# A nanobody against bleomycin resistance protein

The target, bleomycin resistance protein from Actinomycetes: MPSNDLAATLEFYERLGFENAGADHSKWNYLIIRRGTVHLHFYLDADVDPLTTASSCYLYTDDADALYAMWQAIGVPTDPSTGSRLQAPVDTEYGIREFALIDPSGNLIRVGSPPLV

The starting nanobody: EVQLVESGGGLVQTGDSLRLSCAASGSTFDADLYAWFRQAPGKQRELVARVGESGGTAYADFAKVRFTISRDTAKQTVYLQMSSLRPEDTAVYYCAVLDGLFAYWGQGTQVTVSS

Structure prediction before any mutation:
């Protein structure tokens, strides 16, 4: 995913419990972050417009509401200048409970859980 | 899977200390991050403190001086030592765990601080 500021991207995701899993991002213009077995990759792109969706990915959890509640309680910054925010879970028409996270570079992270039966 | 059991809450007076415990159960559980949150009446749930697998800690501003999070990896237990308690610390305190992208919450334990 593109990032207009790799240090700010790392700081944002570290609040959410991700950790730096890569080399020095200031040297390589590349950031790798990890949470469990999930790895997210960012490359420096100073021209990215954070107010437009630059890219998206989909992450799975077993309880989207539980993860959303944790990230909400941590206090994910809402920033109109970047559009960064956390969007509450909804029941999708395809049977997934899903919430969304928009990072400081405008990347859309969708997080879904399977139906709870 | 993971089950969290909180204990140690109760009614105390201003200036008292209190230690909360959270025992995680699950024979295959390997938590990356443990945290304490709290929710006061009429307020949103907020982070108090967290500790990662490597032992790194982070605290909310109100907790930095007065509260200490610690972890006993052998017992899969996380603690919150609260000192110099004030009436504004009155809340339900929740233990939470993040294992990968899987989040688990305890039932909460009430802490009430009287003046």
């Amino acid at each position: 995913m593109p990032s207009n500021d790799l240090a700010a991207t790392l700081e944002f995701y570290e609040r959410l419990g991700f950790e730096n899993a890569g080399a020095d991002h200031s040297k390589w213009n590349y950031l790798i972050i990890r949470r469990g077995t999930v790895h997210l990759h960012f490359y420096l792109d100073a021209d990215v417009d954070p107010l437009t969706t630059a890219s998206s990915c989909y992450l799975y959890t077993d309880d989207a509401d539980a993860l959303y509640a944790m990230w909400q309680a941590i206090g994910v910054p809402t920033d109109p200048s970047t559009g960064s925010r956390l969007q509450a879970p909804v029941d999708t028409e395809y049977g997934i409970r899903e919430f969304a996270l928009i990072d400081p570079s405008g990347n859309l992270i969708r997080v879904g859980s399977p139906p709870l039966v | 899977e993971v089950q969290l059991v909180e204990s140690g809450g109760g009614l105390v007076q201003t200036g008292d200390s209190l230690r909360l415990s959270c025992a995680a159960s699950g024979s295959t559980f390997d938590a990356d991050l443990y945290a304490w949150f709290r929710q006061a009446p009429g307020k949103q749930r907020e982070l108090v403190a967290r500790v990662g697998e490597s032992g790194g800690t982070a605290y909310a501003d109100f907790a930095k001086v007065r509260f200490t999070i610690s972890r006993d990896t052998a017992k899969q237990t996380v603690y919150l030592q609260m000192s110099s308690l004030r009436p504004e610390d009155t809340a339900v305190y929740y233990c939470a765990v993040l294992d990968g992208l899987f989040a688990y919450w305890g039932q909460g334990t009430q802490v009430t601080v009287s003046s």

The site combines a target helix spanning A66 to I74, strand residues R35, V38 and L59 to T61, and loops bearing G17 to E19, G36 and D62. The binder's CDR3 reaches both strands and helix, while framework residues F37, R45, L47 and W105 lie against the helix. Numbering is sequential along each chain, with no antibody scheme.

All structures and binding effects here come from computation, not experiment. Each round modifies the current lead, initially the starting nanobody.

## CDR3 and target R35

Round 1 tries G100Y/L101M/A103I. In CDR3, G100 grazes target R35 and G36, and A103 rests on target A66 and L67. L101 packs against target R35, V38, L59 and L67, and its backbone hydrogen-bonds to T61. The predicted binding verdict is strongly unfavorable. No reliable pose emerges, so crowding by the added bulk is only a guess.

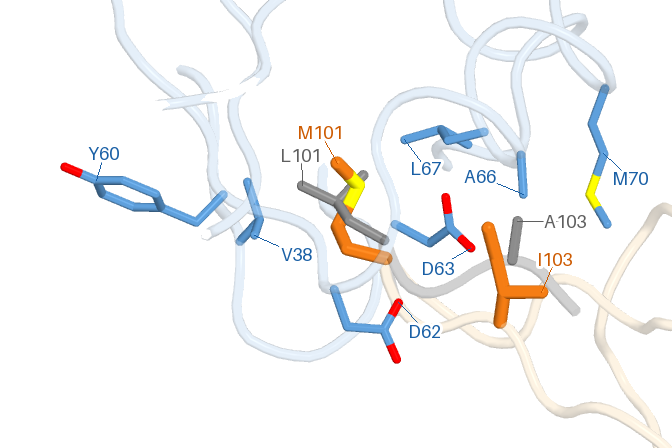
L101M/A103I near target V38, A66 and L67, with old side chains gray, new ones orange and target residues blue. Here and below, any dashes link polar atoms that lie close in one sampled model; the text follows the consensus of the predictions, so the two can differ.

Round 2 tries D32N/L98H/G100D. D32 in CDR1 forms a salt bridge with target R35, L98 lies against target R35 and M70, and G100 makes little contact. The variant is predicted to be a far worse binder than the current lead. It cannot be placed with confidence. Neutralizing D32 and making position 98 polar are both plausible costs.

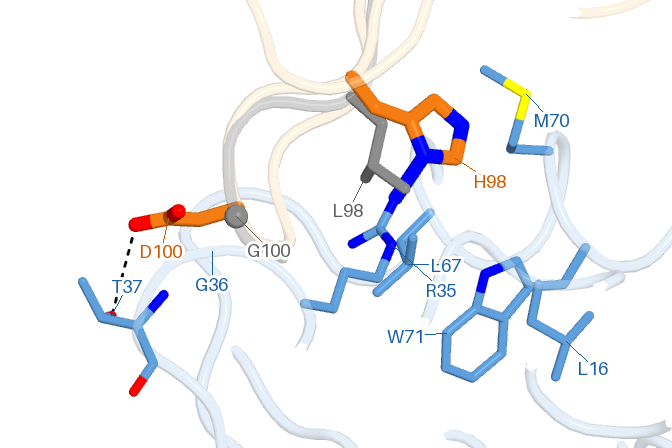
L98H/G100D near target R35, G36 and M70.

Round 3, L101N/A103Y, changes the two residues flanking target L67. The model expects greatly diminished binding. Again the pose is uncertain. Asparagine may suit the greasy surroundings of L101 poorly, and tyrosine may not fit where alanine sits.

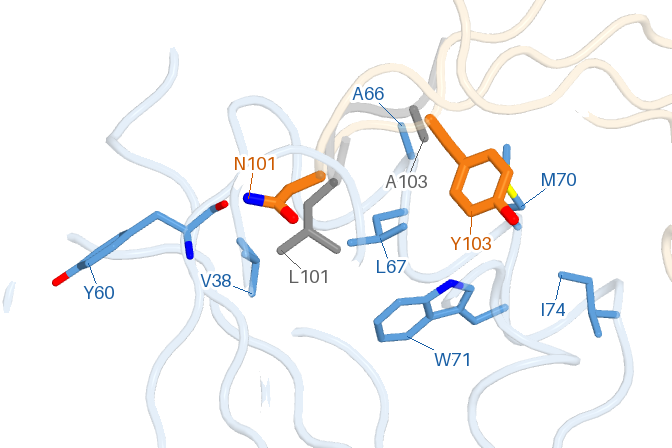
L101N/A103Y laid onto the earlier pose, near target V38, A66 and L67.

Round 4 tries D30S/G100I. D30 in CDR1 has no lasting target contact, and G100 only brushes target R35 and G36. Bearing these replacements, the nanobody is predicted to bind more strongly, and it becomes the current lead. I100 packs against target R35 and V38, and the backbones of binder residues 98 and 100 now hydrogen-bond to R35. S30 still makes no steady contact, so position 100 is the likelier contributor, though it is not isolated.

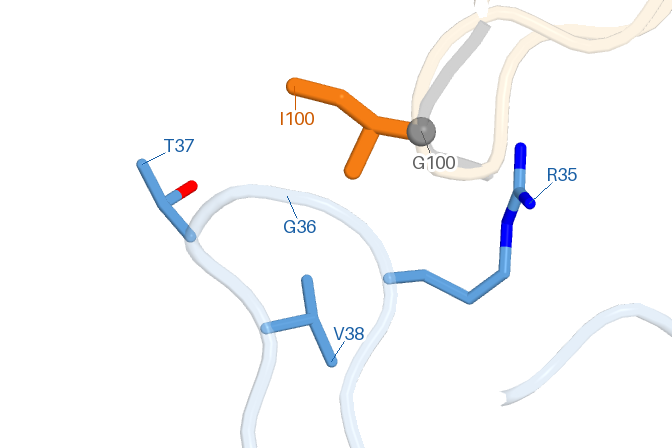
G100I beside target R35, G36 and V38.

## CDR1 and its CDR3 neighbors

Round 5 tries L33Q/A96I. L33 lightly touches target G17 and R35, and A96, at the base of CDR3, skims target M70. The variant's predicted grip is far looser than before. With no dependable pose, the cause stays open.

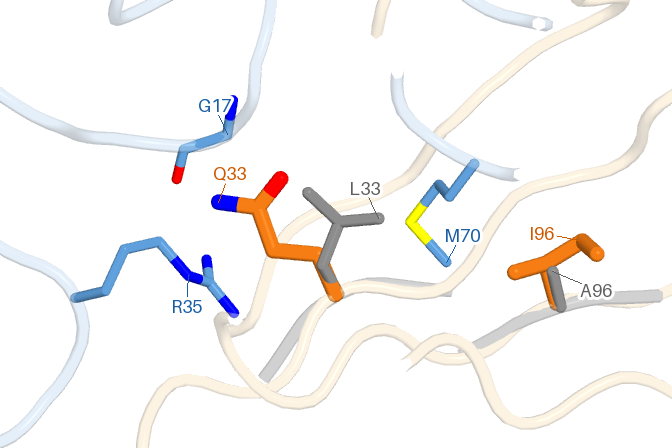
L33Q/A96I laid onto the earlier pose, near target G17, R35 and M70.

Round 6, L33H/L98I/A103Q, changes the lightly engaged L33, the leucine on target R35 and M70, and the alanine on target A66 and L67. Predicted binding trails that of the current lead. H33 hydrogen-bonds to target R35, I98 packs on target L67 and M70, and Q103 hydrogen-bonds to target T61, D62 and D63. However, the pose shifts, and binder F37 trades target M70, A73 and I74 for A66. The new bonds may not repay that lost packing.

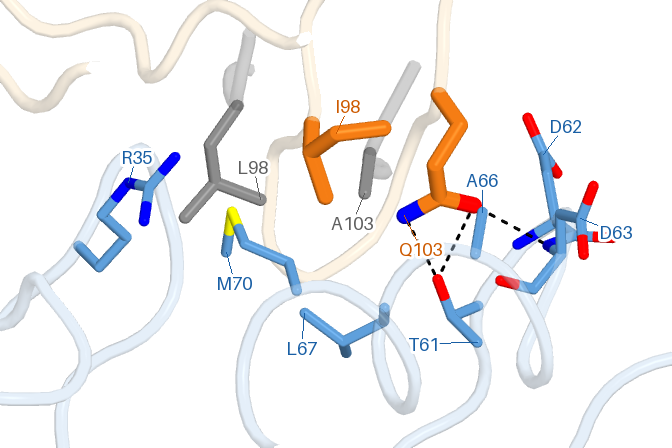
L98I/A103Q among target R35, T61, D62 and L67.

Round 7 tries L33E/L101R. L33 sits at the edge of target R35, while L101 covers target V38, L59 and L67. The computed verdict on binding is unfavorable. E33 gains a salt bridge to target R35, but D32 loses its own. R101 gives up target L59 and L67, and the shifted pose takes binder F37 off target M70 and A73. The variant seems to exchange one salt bridge for another while sacrificing hydrophobic contact.

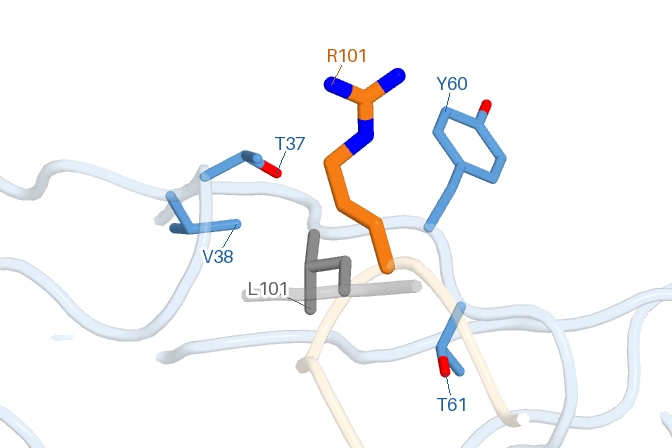
L101R near target V38 and T61, with the old binder laid onto the new pose.

## CDR2 and the middle of CDR3

Round 8 tries G52L/F102N. G52 in CDR2 has no regular partner, and F102 lies on target T61 and D62. The variant is predicted to be a better binder and takes over as the current lead. L52 packs against target E19, and N102 hydrogen-bonds to target T61 and D62, although binder R50 loses a bond to the target R15 backbone. An amide plausibly suits this polar patch better than a phenyl ring, but either replacement could supply the gain.

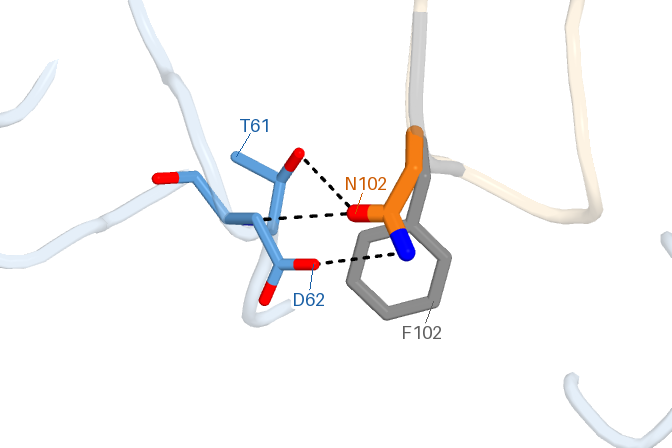
F102N beside target T61 and D62.

Round 9 tries Y34F/A103V. Y34 in CDR1 has no steady target contact, and A103 meets target A66 and L67. The model expects diminished binding. V103 adds target M70, F34 stays out of contact, and binder I100 loses target V38. These small changes do not clearly explain the result.

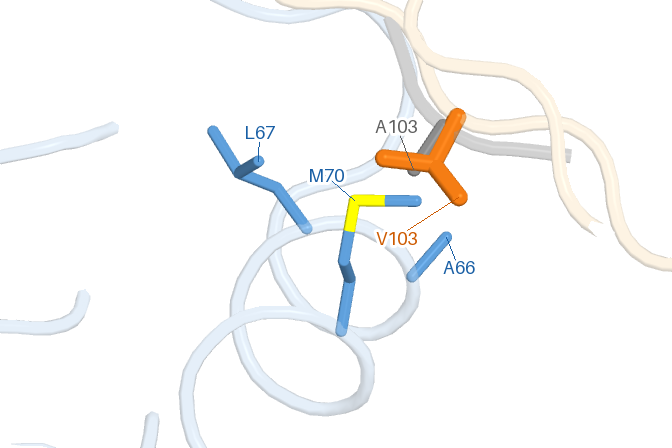
A103V against target A66, L67 and M70.

Round 10, L101Y/N102Y, changes the leucine on target V38, L59 and L67 and the asparagine bonded to target T61 and D62. With both tyrosines, the nanobody is predicted to bind far less strongly. No trustworthy pose is found. Two large rings may disrupt both the packing and the neighboring hydrogen bonds.

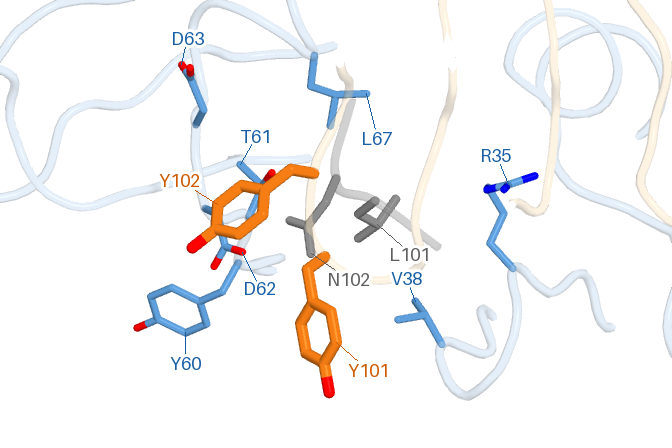
L101Y/N102Y laid onto the earlier pose, near target V38, T61 and D62.

Round 11, D32K/L101F, changes the salt-bridge partner of target R35 and the same leucine. The modelled grip is much looser than before. K32 still touches target R35, but the salt bridge is gone, and two positive groups probably repel. F101 keeps the leucine's partners and adds target F18, R35 and W71, while binder I100 loses target V38.

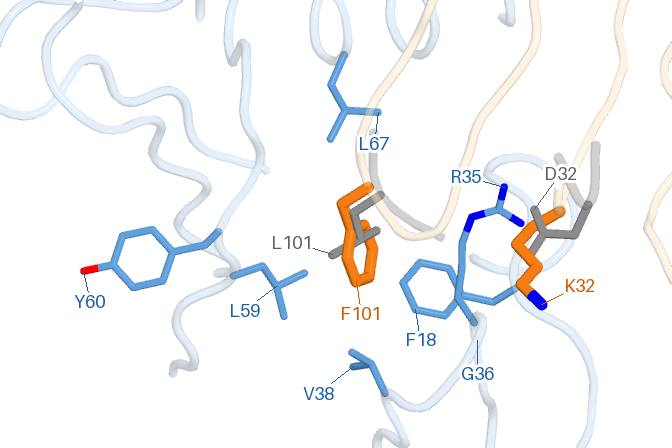
L101F/D32K near target F18, R35, V38 and L67.

Round 12 tries L52R/L101F. L52 rests on target E19, and L101 occupies its hydrophobic pocket. Predicted binding falls short of the current lead's. R52 forms a salt bridge with target E19 and hydrogen-bonds to nearby target backbone, but brings positive charge close to target R35. F101 again reaches further, and I100 again loses target V38. Repulsion or crowding could outweigh the extra contacts.

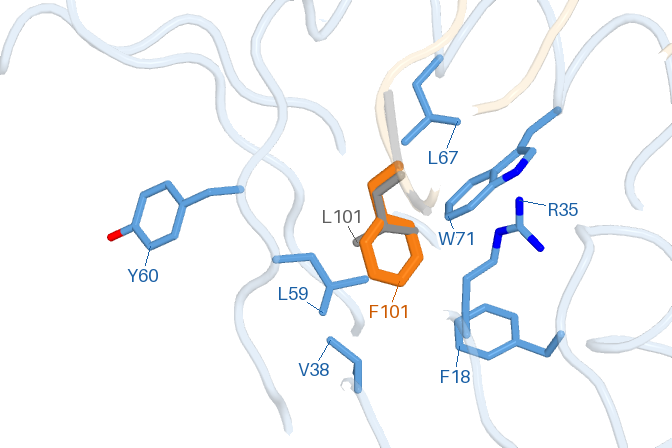
L101F among target F18, V38, L59 and W71.

## CDR3 between the strands and the helix

Round 13 tries S54H/L101I/A103L. S54 in CDR2 grazes target E19, while L101 and A103 flank target L67. The predicted verdict is heavily unfavorable. The pose is unresolved. Both CDR3 replacements remain hydrophobic, so shape may matter there, though H54 could also be responsible.

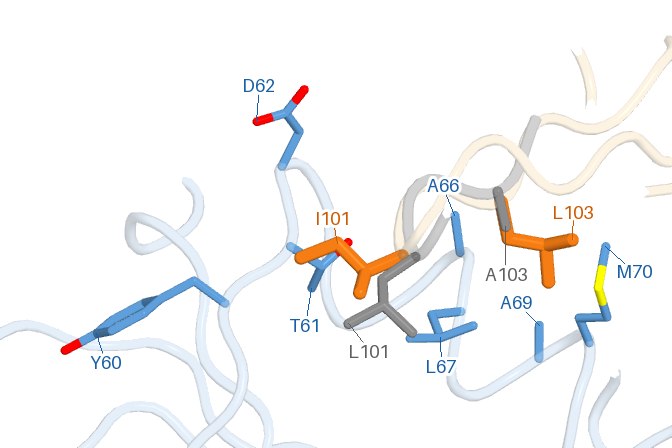
L101I/A103L laid onto the earlier pose, near target T61, A66 and L67.

Round 14 tries Y34F/I100G/A103V. Y34 has no steady contact, I100 bonds to target R35 and packs on R35 and V38, and A103 sits on the target helix. The variant is predicted to be a worse binder than the current lead. V103 reaches target M70 and L101 regains target R35, but G100 loses the packing and the backbone hydrogen bond, which may contribute. Y34F/A103V also lost ground in round 9, with I100 intact.

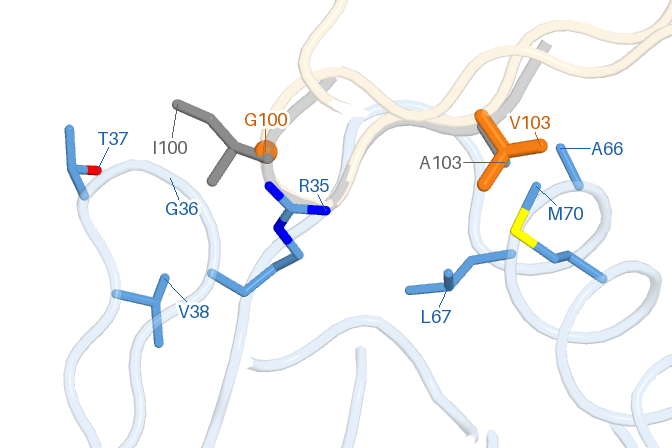
A103V/I100G near target R35, V38, L67 and M70.

Round 15 tries L98Y/I100E. Both old residues hydrogen-bond to target R35 through their backbones, with L98 also touching target M70 and I100 touching target V38. The model expects weaker binding. Y98 bonds to target W71 and the L16 backbone, but no longer to R35, and E100 forms no salt bridge. Binder F37, R50 and L52 each lose a contact, suggesting that the bulky tyrosine may unsettle the wider interface.

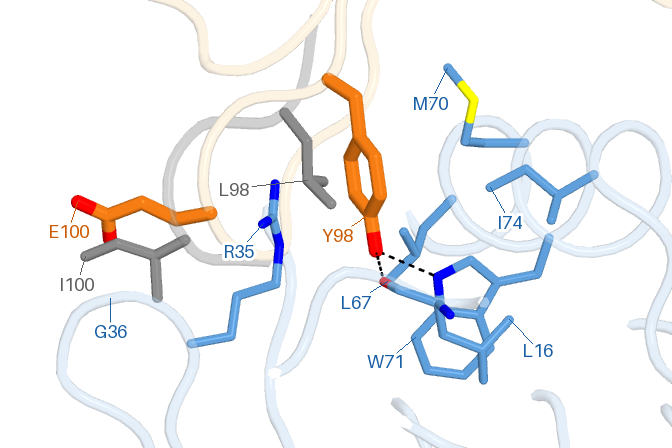
L98Y/I100E near target L16, R35, G36 and W71.

Round 16, L98A/I100G/A103V, changes those same two partners of target R35 and the alanine on target A66 and L67. The nanobody is predicted to bind more strongly and becomes the current lead. A98 scarcely touches the target, yet G100 keeps its backbone bond to target R35. V103 adds target M70, L101 regains target R35, and L33 now packs on both. Compared with round 14, this variant differs only in having A98 and keeping Y34. The smaller residue at 98 may let its neighbors settle closer, though Y34 could also matter.

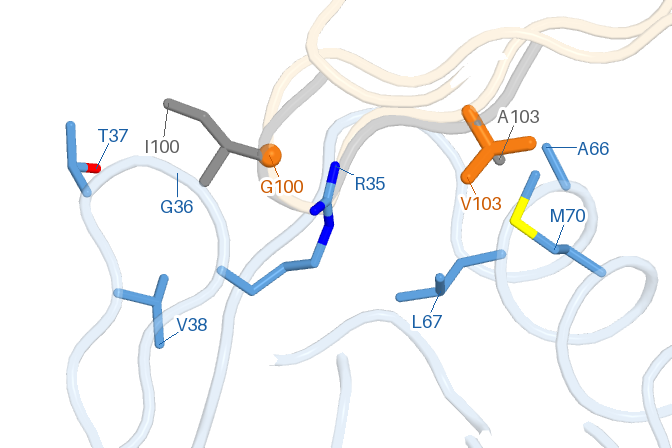
A103V/I100G beside target R35, A66, L67 and M70.

Round 17 tries A98I/L101F. A98 only brushes target R35, and L101 contacts target R35, V38, L59 and L67. The predicted grip is far looser than before. I98 touches target M70 and F101 adds target F18 and W71, but L33 loses its packing and binder R50 loses its bond to the target E14 backbone. Added bulk seems to displace useful contacts.

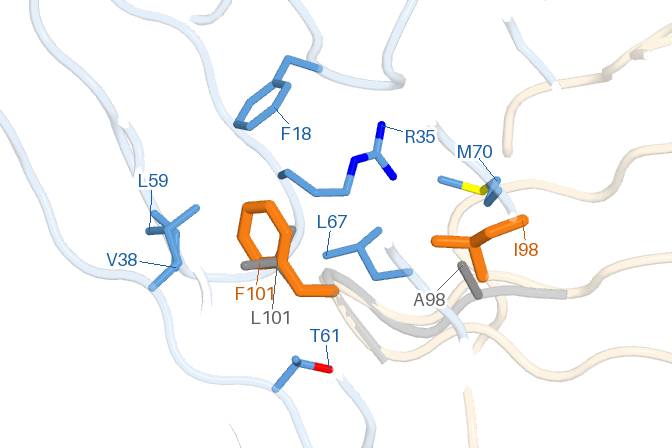
L101F/A98I among target F18, R35, L67 and M70.

## What the target asks of a binder

The best design overall comes from round 16. It carries D30S/G52L/L98A/F102N/A103V and is predicted to bind far better than the start, with a confidently modelled interface.

Its sequence: EVQLVESGGGLVQTGDSLRLSCAASGSTFSADLYAWFRQAPGKQRELVARVLESGGTAYADFAKVRFTISRDTAKQTVYLQMSSLRPEDTAVYYCAVADGLNVYWGQGTQVTVSS

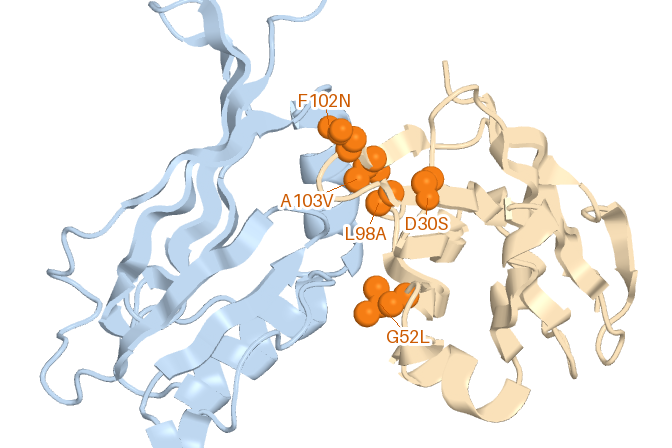
The whole final complex, with the target pale blue, the binder pale orange and side chains that differ from the start as orange spheres.

Every round combines replacements, so preferences at single positions are inferences. The predictions favor an acidic D32 opposite target R35, with L33 packing alongside, and leucine at 101 against target V38, L59 and L67. Every variant replacing any of these three is predicted to bind worse.

They also favor a small hydrogen-bonding residue at 102 for target T61 and D62, and leucine at 52 on target E19. Within CDR3, the preferred combination is a compact A98, a G100 whose backbone bonds to target R35, and V103 on the target helix, with Y34 retained in CDR1. The framework residues F37, R45, L47 and W105, never varied here, cover that helix.

The predictions discourage added positive charge near target R35, aromatic rings at 98 or 101, anything larger than valine at 103, and new contacts that pull binder F37 out of place.